Q: The target is a bacterial antibiotic biosynthesis monooxygenase: MQALIVVATIVAKAGAEQQVEHALQKLIAPTRMEAGCIQYVLHRDLDQPGVFVFIETWQSRELHAQHMQSAHLAEYGRSVSGLVESWDVKLLNSLA

The starting binder is a nanobody, numbered sequentially along its chain: QLQLQESGPGLVKPSETLSLTCTVSGGSINLRTYYWGWIRQPPGKGLEWIGHIIHGEITFYEPSLENRVTISVDTSKNQFSLKLSSVTAADTAVYYCARYAPYTGEEHRGQGTLVTVSS

A: Every structure and effect on binding here is a prediction model's presumably reasonable guess, and none is measured.

Q: The first candidate swaps the binder's tyrosine 34 to aspartate, proline 102 to valine and tyrosine 103 to phenylalanine. What happens?

A: Tyr34, in the CDR1 binding loop, rests on the target's Trp87. In CDR3, Pro102 touches target Met68, while Tyr103 nestles among target Ile10, Met68, Tyr76, Trp87 and Val89, its backbone hydrogen-bonded to Tyr76. By the model, this candidate is less likely to bind. It has no reliable placement on the target, and no single swap can be blamed.

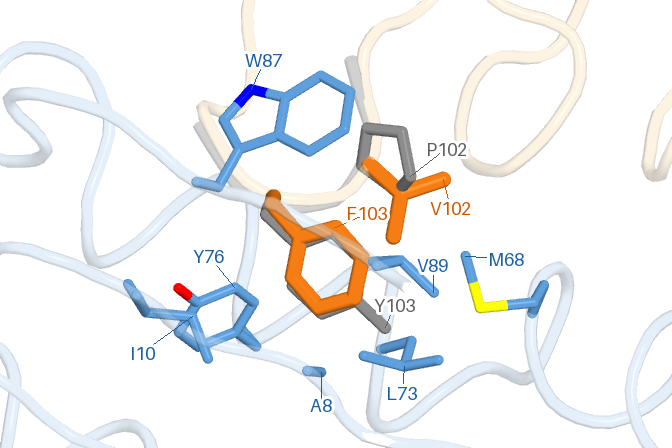
Binder tyrosine 103 to phenylalanine and proline 102 to valine, with old side chains gray, new ones orange, and target residues including Met68, Tyr76 and Trp87 blue. Dashes in these pictures mark polar contacts in a single prediction; some don't hold up in repeat predictions, and the text doesn't count them.

Q: What about alanine 101 to tyrosine in CDR3?

A: Ala101 lies against the target's Trp87. Binding becomes less likely, and the model cannot settle on a docked arrangement. Perhaps a space that suits a methyl group cannot hold a ring.

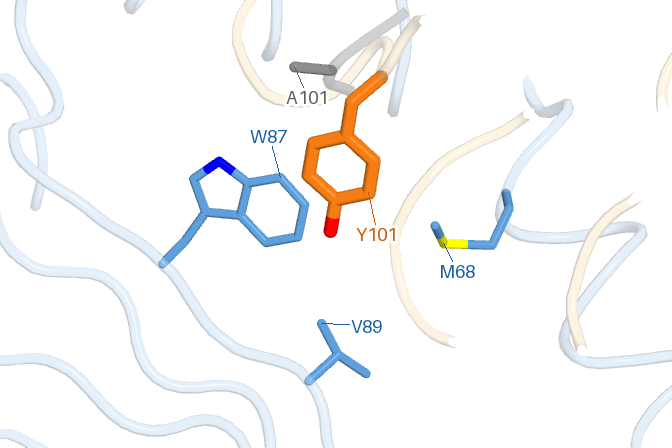
Binder alanine 101 to tyrosine, with target Met68, Trp87 and Val89.

Q: And tyrosine 34 to isoleucine with phenylalanine 60 to asparagine?

A: Tyr34 meets target Trp87, and Phe60 in CDR2 covers Ala65, Gln66 and Gln69 on a target helix. The model rates the pair less likely to bind and offers no trustworthy contacts. Losing either aromatic surface could be responsible.

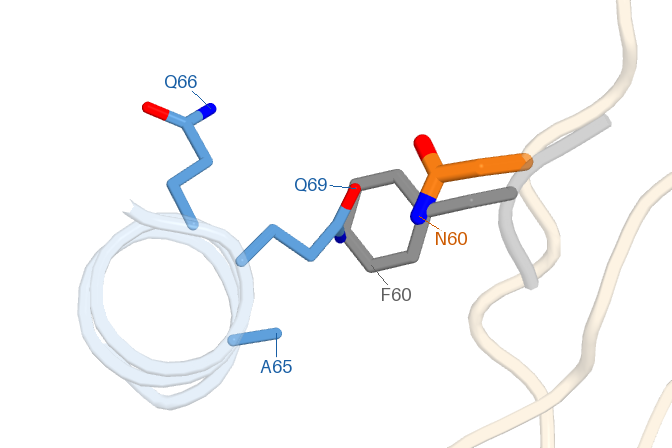
Binder phenylalanine 60 to asparagine, with target Ala65, Gln66 and Gln69.

Q: Suppose the only swap is phenylalanine 60 to isoleucine?

A: That replaces the same ring on the same helix, and the predicted chance of binding is about unchanged. Ile60 keeps target Ala65 and Gln69 but drops Gln66, suggesting that a smaller hydrophobic group suffices. The starting design remains the running best.

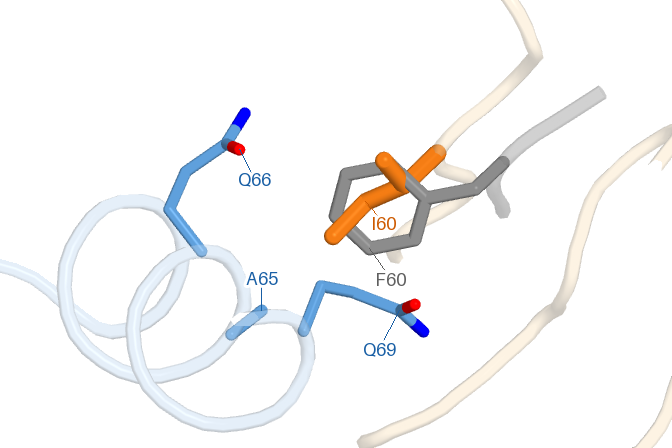
Binder phenylalanine 60 to isoleucine, beside target Ala65, Gln66 and Gln69.

Q: How does isoleucine 58 to valine fare?

A: Ile58, also in CDR2, touches the target's Arg61 and Ala65. The model finds this candidate about as likely to bind, so the swap is not kept. Val58 holds on to Ala65 and trades Arg61 for target Glu62, apparently an even exchange.

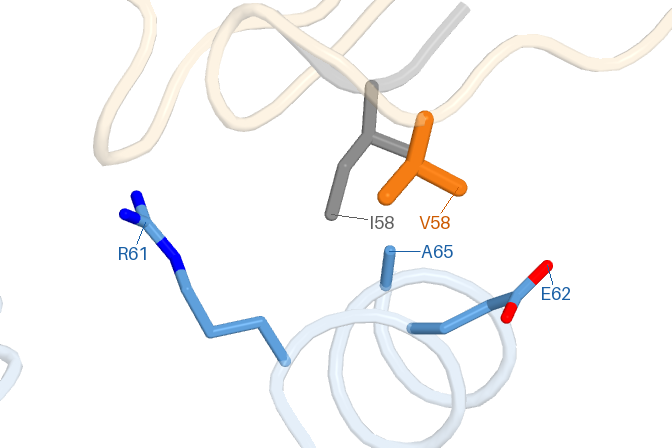
Binder isoleucine 58 to valine, with target Arg61, Glu62 and Ala65.

Q: What does alanine 101 to leucine do?

A: It replaces the methyl group beside target Trp87. The result is less likely to bind, by the model, and no dependable complex emerges. Since tyrosine also does poorly here, limited room is a plausible explanation.

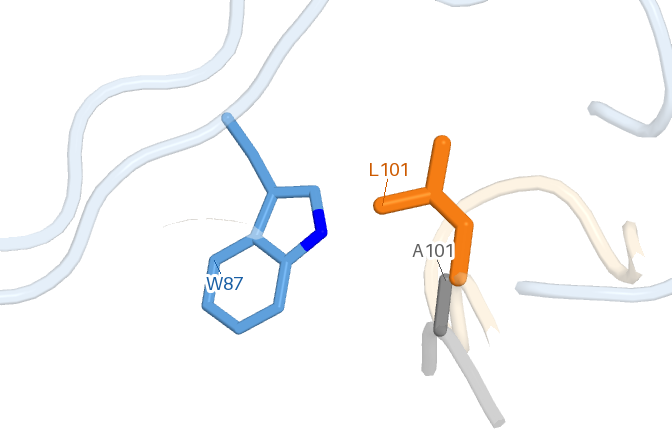
Binder alanine 101 to leucine, beside target Trp87.

Q: What about threonine 33 to asparagine, tyrosine 34 to methionine and glycine 105 to glutamine together?

A: In CDR1, Thr33 touches the target's strand residues Trp87 and Val89, and Tyr34 shares Trp87. Gly105 in CDR3 only grazes target Gly77. Predicted binding is less likely, with a placement too uncertain to interpret. Every candidate replacing Tyr34 has lost ground, though always with other swaps present.

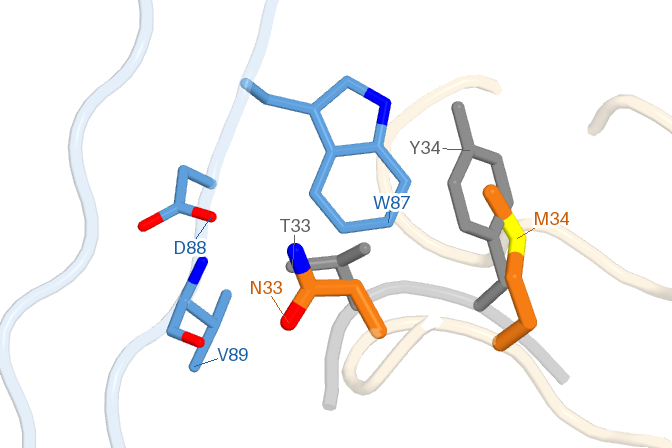
Binder threonine 33 to asparagine and tyrosine 34 to methionine, with target Trp87, Asp88 and Val89.

Q: And histidine 55 to tyrosine with threonine 104 to methionine?

A: His55 in CDR2 touches target Leu91 and hydrogen-bonds through its backbone to target Arg61. Thr104 in CDR3 sits against target Val84 and Trp87. This candidate is more likely to bind, by the model, and becomes the running best.

Tyr55 lacks that backbone bond, but contacts the target's Arg61, Ala65 and Leu91 and hydrogen-bonds to its His64. Met104 keeps threonine's partners, and the binder's Gly105 backbone gains a hydrogen bond to target Ser81. Tyrosine's reach may help, as may methionine's flexible, greasy chain on a nonpolar patch, but their contributions cannot be separated.

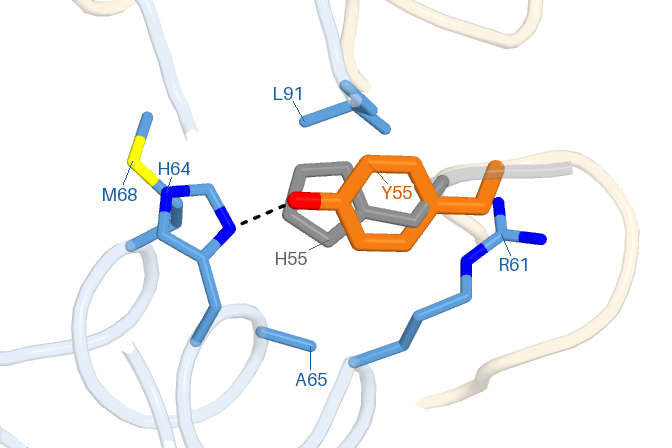
Binder histidine 55 to tyrosine, with target Arg61, His64, Ala65 and Leu91.

Q: Building on that, what does threonine 33 to leucine do?

A: Thr33 lies on target Trp87 and Val89. The modelled likelihood of binding hardly moves, and the running best stands. Leu33 touches the same pair, while the binder's Arg32 gains a hydrogen bond to the backbone of target Val89, with no evident net benefit.

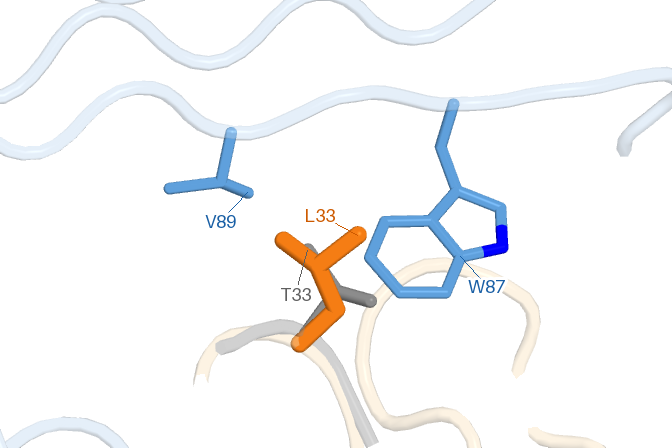
Binder threonine 33 to leucine, with target Trp87 and Val89.

Q: How about proline 102 to histidine?

A: Pro102 leans on target Met68. With histidine, the model judges binding less likely. His102 meets target Leu73 and Ala74 instead, and the binder's Tyr103 loses a contact with target Ala8. Proline's rigid ring may hold CDR3 in a shape that seats its neighbour.

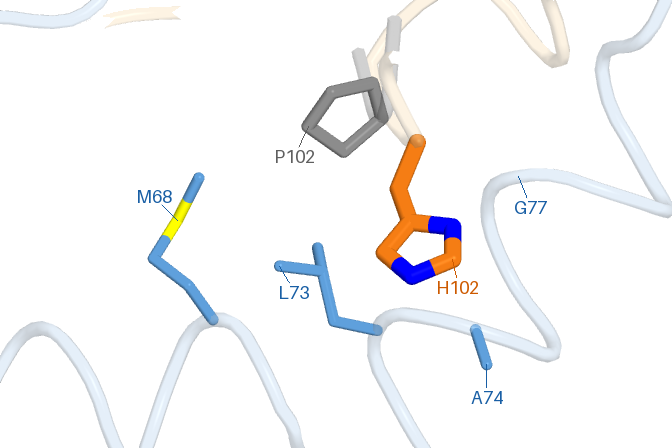
Binder proline 102 to histidine, with target Met68, Leu73 and Ala74.

Q: What comes of tyrosine 35 to serine, tyrosine 55 to leucine and methionine 104 to isoleucine?

A: Tyr35 in CDR1 touches target Met68 and hydrogen-bonds to its backbone. Tyr55 spans target Arg61, His64, Ala65 and Leu91, and Met104 covers target Val84 and Trp87. The combination is less likely to bind in the prediction.

Ser35 makes no lasting contact, Leu55 retains only Leu91, and Ile104 keeps both partners. The binder's Tyr103 also loses target Ile10. Serine seems too short to do tyrosine's job, although its effect is not isolated.

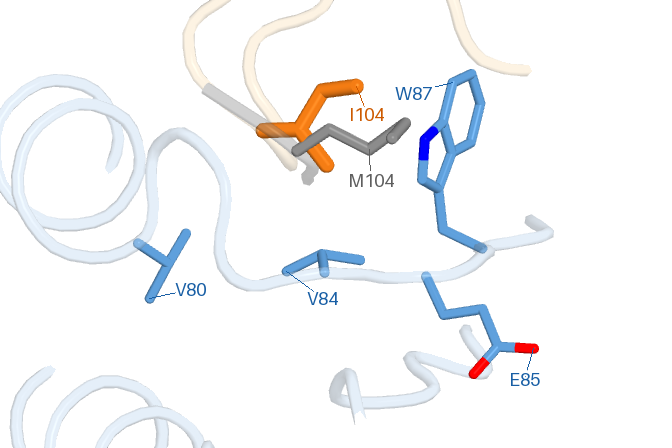
Binder methionine 104 to isoleucine, with target Val80, Val84 and Trp87.

Q: And proline 102 to serine?

A: This again replaces the ring against target Met68. The predicted chance of binding falls. Ser102 touches target Leu73, and binder Tyr35 picks up target Gln69, but binder His52 loses its hydrogen bond to Gln69 and binder Tyr103 leaves target Ala8. With small and large replacements both unfavorable, loop shape looks a better explanation than crowding.

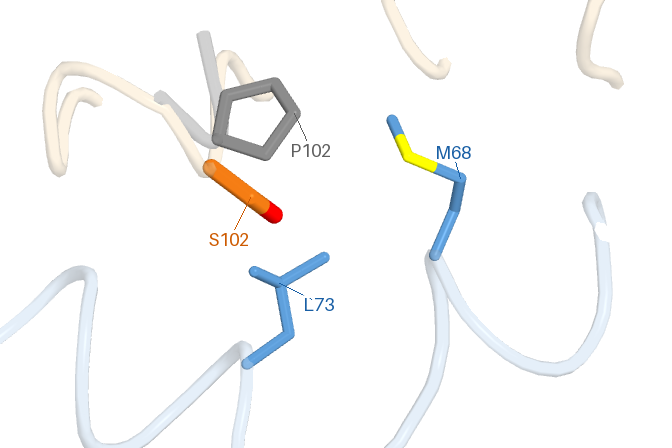
Binder proline 102 to serine, with target Met68 and Leu73.

Q: What about threonine 33 to leucine, histidine 52 to glutamine and tyrosine 55 to leucine?

A: Thr33 contacts target Trp87 and Val89, and His52 in CDR2 bonds to target Gln69. Tyr55 bonds to target His64 amid Arg61, Ala65 and Leu91. The model makes this candidate more likely to bind, and all three swaps enter the running best.

Leu33 touches target Trp87 and Asp88, and Gln52 preserves the bond to Gln69. Leu55 fits against target His64, Ala65 and Leu91, its backbone bonding to Arg61. Elsewhere, binder Ile54 reaches target Gln69, binder Glu106 hydrogen-bonds to the backbone of target Gly82, and binder Ile58 loses target Glu62.

Leu33 makes little difference alone, and Leu55 also appears in a losing candidate, so the gain may come from Gln52 or from how the swaps fit together.

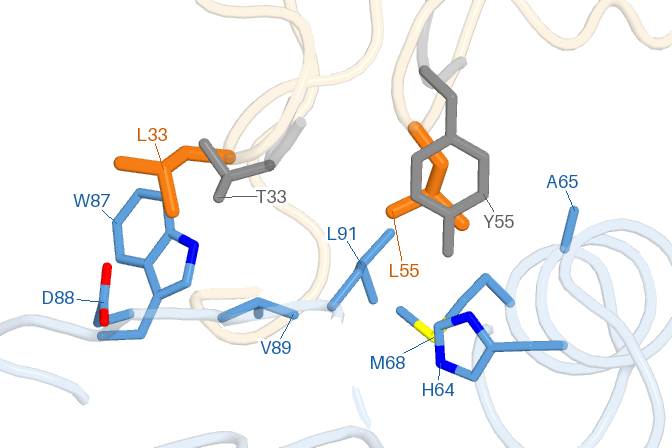
Binder tyrosine 55 to leucine and threonine 33 to leucine, with target His64, Ala65, Trp87, Asp88 and Leu91.

Q: What happens with glutamate 57 to glycine?

A: Glu57 sits in CDR2 without any persistent hold on the target. Binding is more likely, by the model, making this the running best. Gly57 has no regular partner either, and binder Leu33 loses target Trp87, so the contacts do not explain the gain. Glycine might ease a turn in the loop, or removing the charge might help.

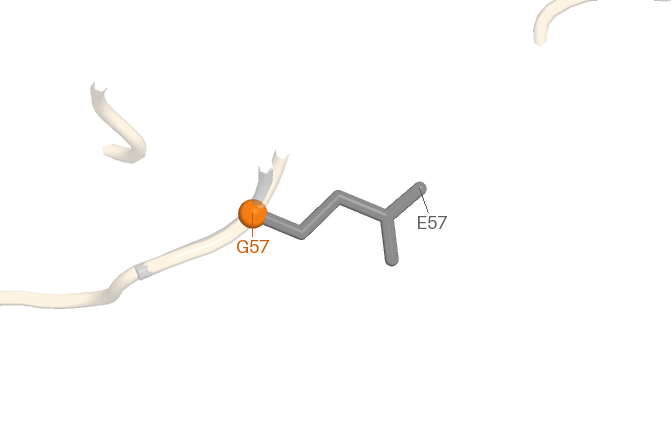
Binder glutamate 57 to glycine, with no target residue near enough to draw.

Q: And tyrosine 100 to arginine with proline 102 to histidine?

A: Tyr100 in CDR3 just brushes target Gly77, while Pro102 now rests on target Trp87. This candidate is far less likely to bind, according to the model, which finds no convincing way to dock it. Either the added charge or a disturbed loop could contribute.

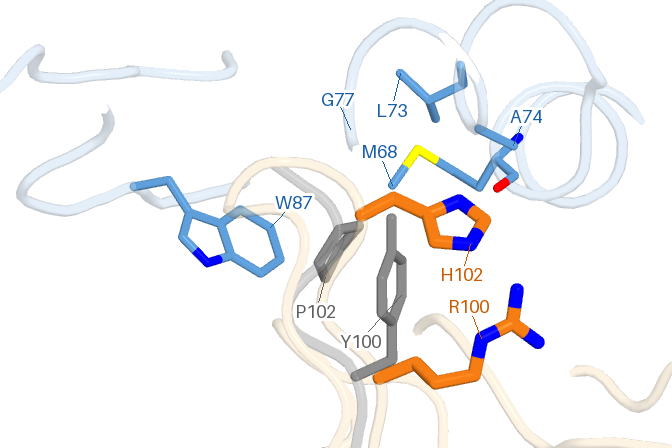
Binder proline 102 to histidine and tyrosine 100 to arginine, with target Met68, Gly77 and Trp87.

Q: What does proline 102 to histidine do alone in this running best?

A: It removes the same proline from target Trp87, and predicted binding becomes far less likely. His102 merely skims target Met68, Leu73, Tyr76 and Gly77. Binder Gly105 gains a backbone bond to target Ser81, but the binder's Ile54, Leu55 and Glu106 lose the target's Gln69, His64 and Gly82, respectively. Arg100 is thus not needed for a large drop, and the scattered losses suggest that proline helps position the wider interface.

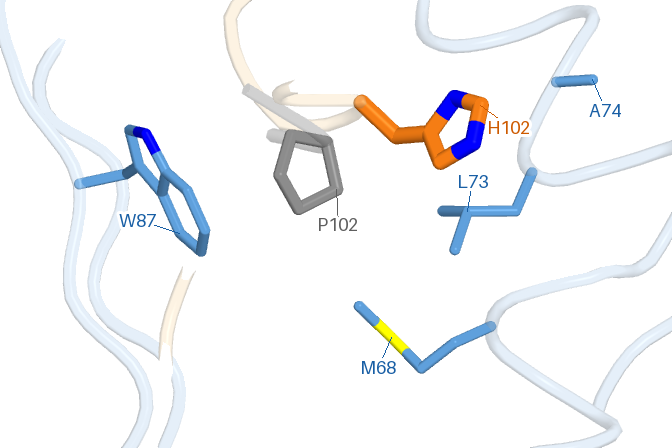
Binder proline 102 to histidine, with target Met68, Leu73, Ala74 and Trp87.

Q: Which design is best overall?

A: It carries threonine 33 to leucine, histidine 52 to glutamine, histidine 55 to leucine, glutamate 57 to glycine and threonine 104 to methionine. The model is confident in its interface and rates it far more likely to bind than the start.

Its sequence is: QLQLQESGPGLVKPSETLSLTCTVSGGSINLRLYYWGWIRQPPGKGLEWIGQIILGGITFYEPSLENRVTISVDTSKNQFSLKLSSVTAADTAVYYCARYAPYMGEEHRGQGTLVTVSS

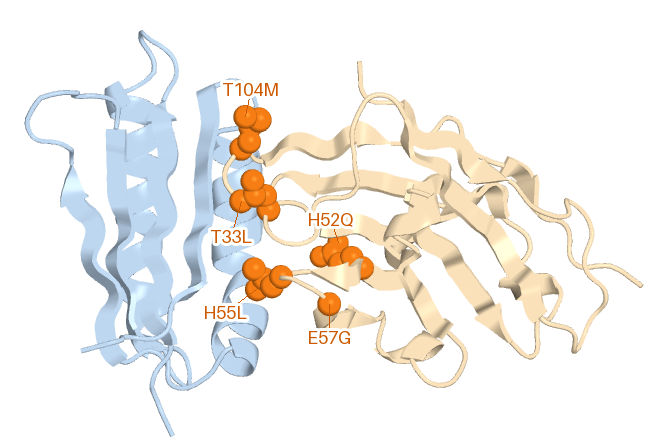
The whole final complex, with the target pale blue, the binder pale orange and side chains that differ from the start as orange spheres.

Q: So what does this target want from a binder?

A: The predictions favor hydrophobic cover over the target's Met68, Trp87 and their surroundings. Binder Tyr103 is central, reaching both as well as target Ala8, Ile10, Tyr76 and Val89. Around it, the favored binder has a small Ala101, a rigid Pro102 and a nonpolar Met104, with aromatic Tyr34 on target Trp87 and Tyr35 on target Met68.

Along the target helix bearing Ala65, the binder's Ile54, Leu55, Ile58 and Phe60 supply nonpolar surface, with valine tolerated at 58 and isoleucine at 60. Nearby, glycine is preferred to glutamate at 57. Polar links complete the modelled interface: binder Gln52 to target Gln69, binder Glu106 to the backbone of target Gly82, and a salt bridge from binder Arg32 to target Asp88, despite the target's like-charged Lys90 close by.

The predictions argue most clearly against replacing the binder's Pro102 or putting a bulky residue at 101. Removing its Tyr34 or Tyr35, or making position 60 polar, also looks risky, though that evidence comes only from combined swaps.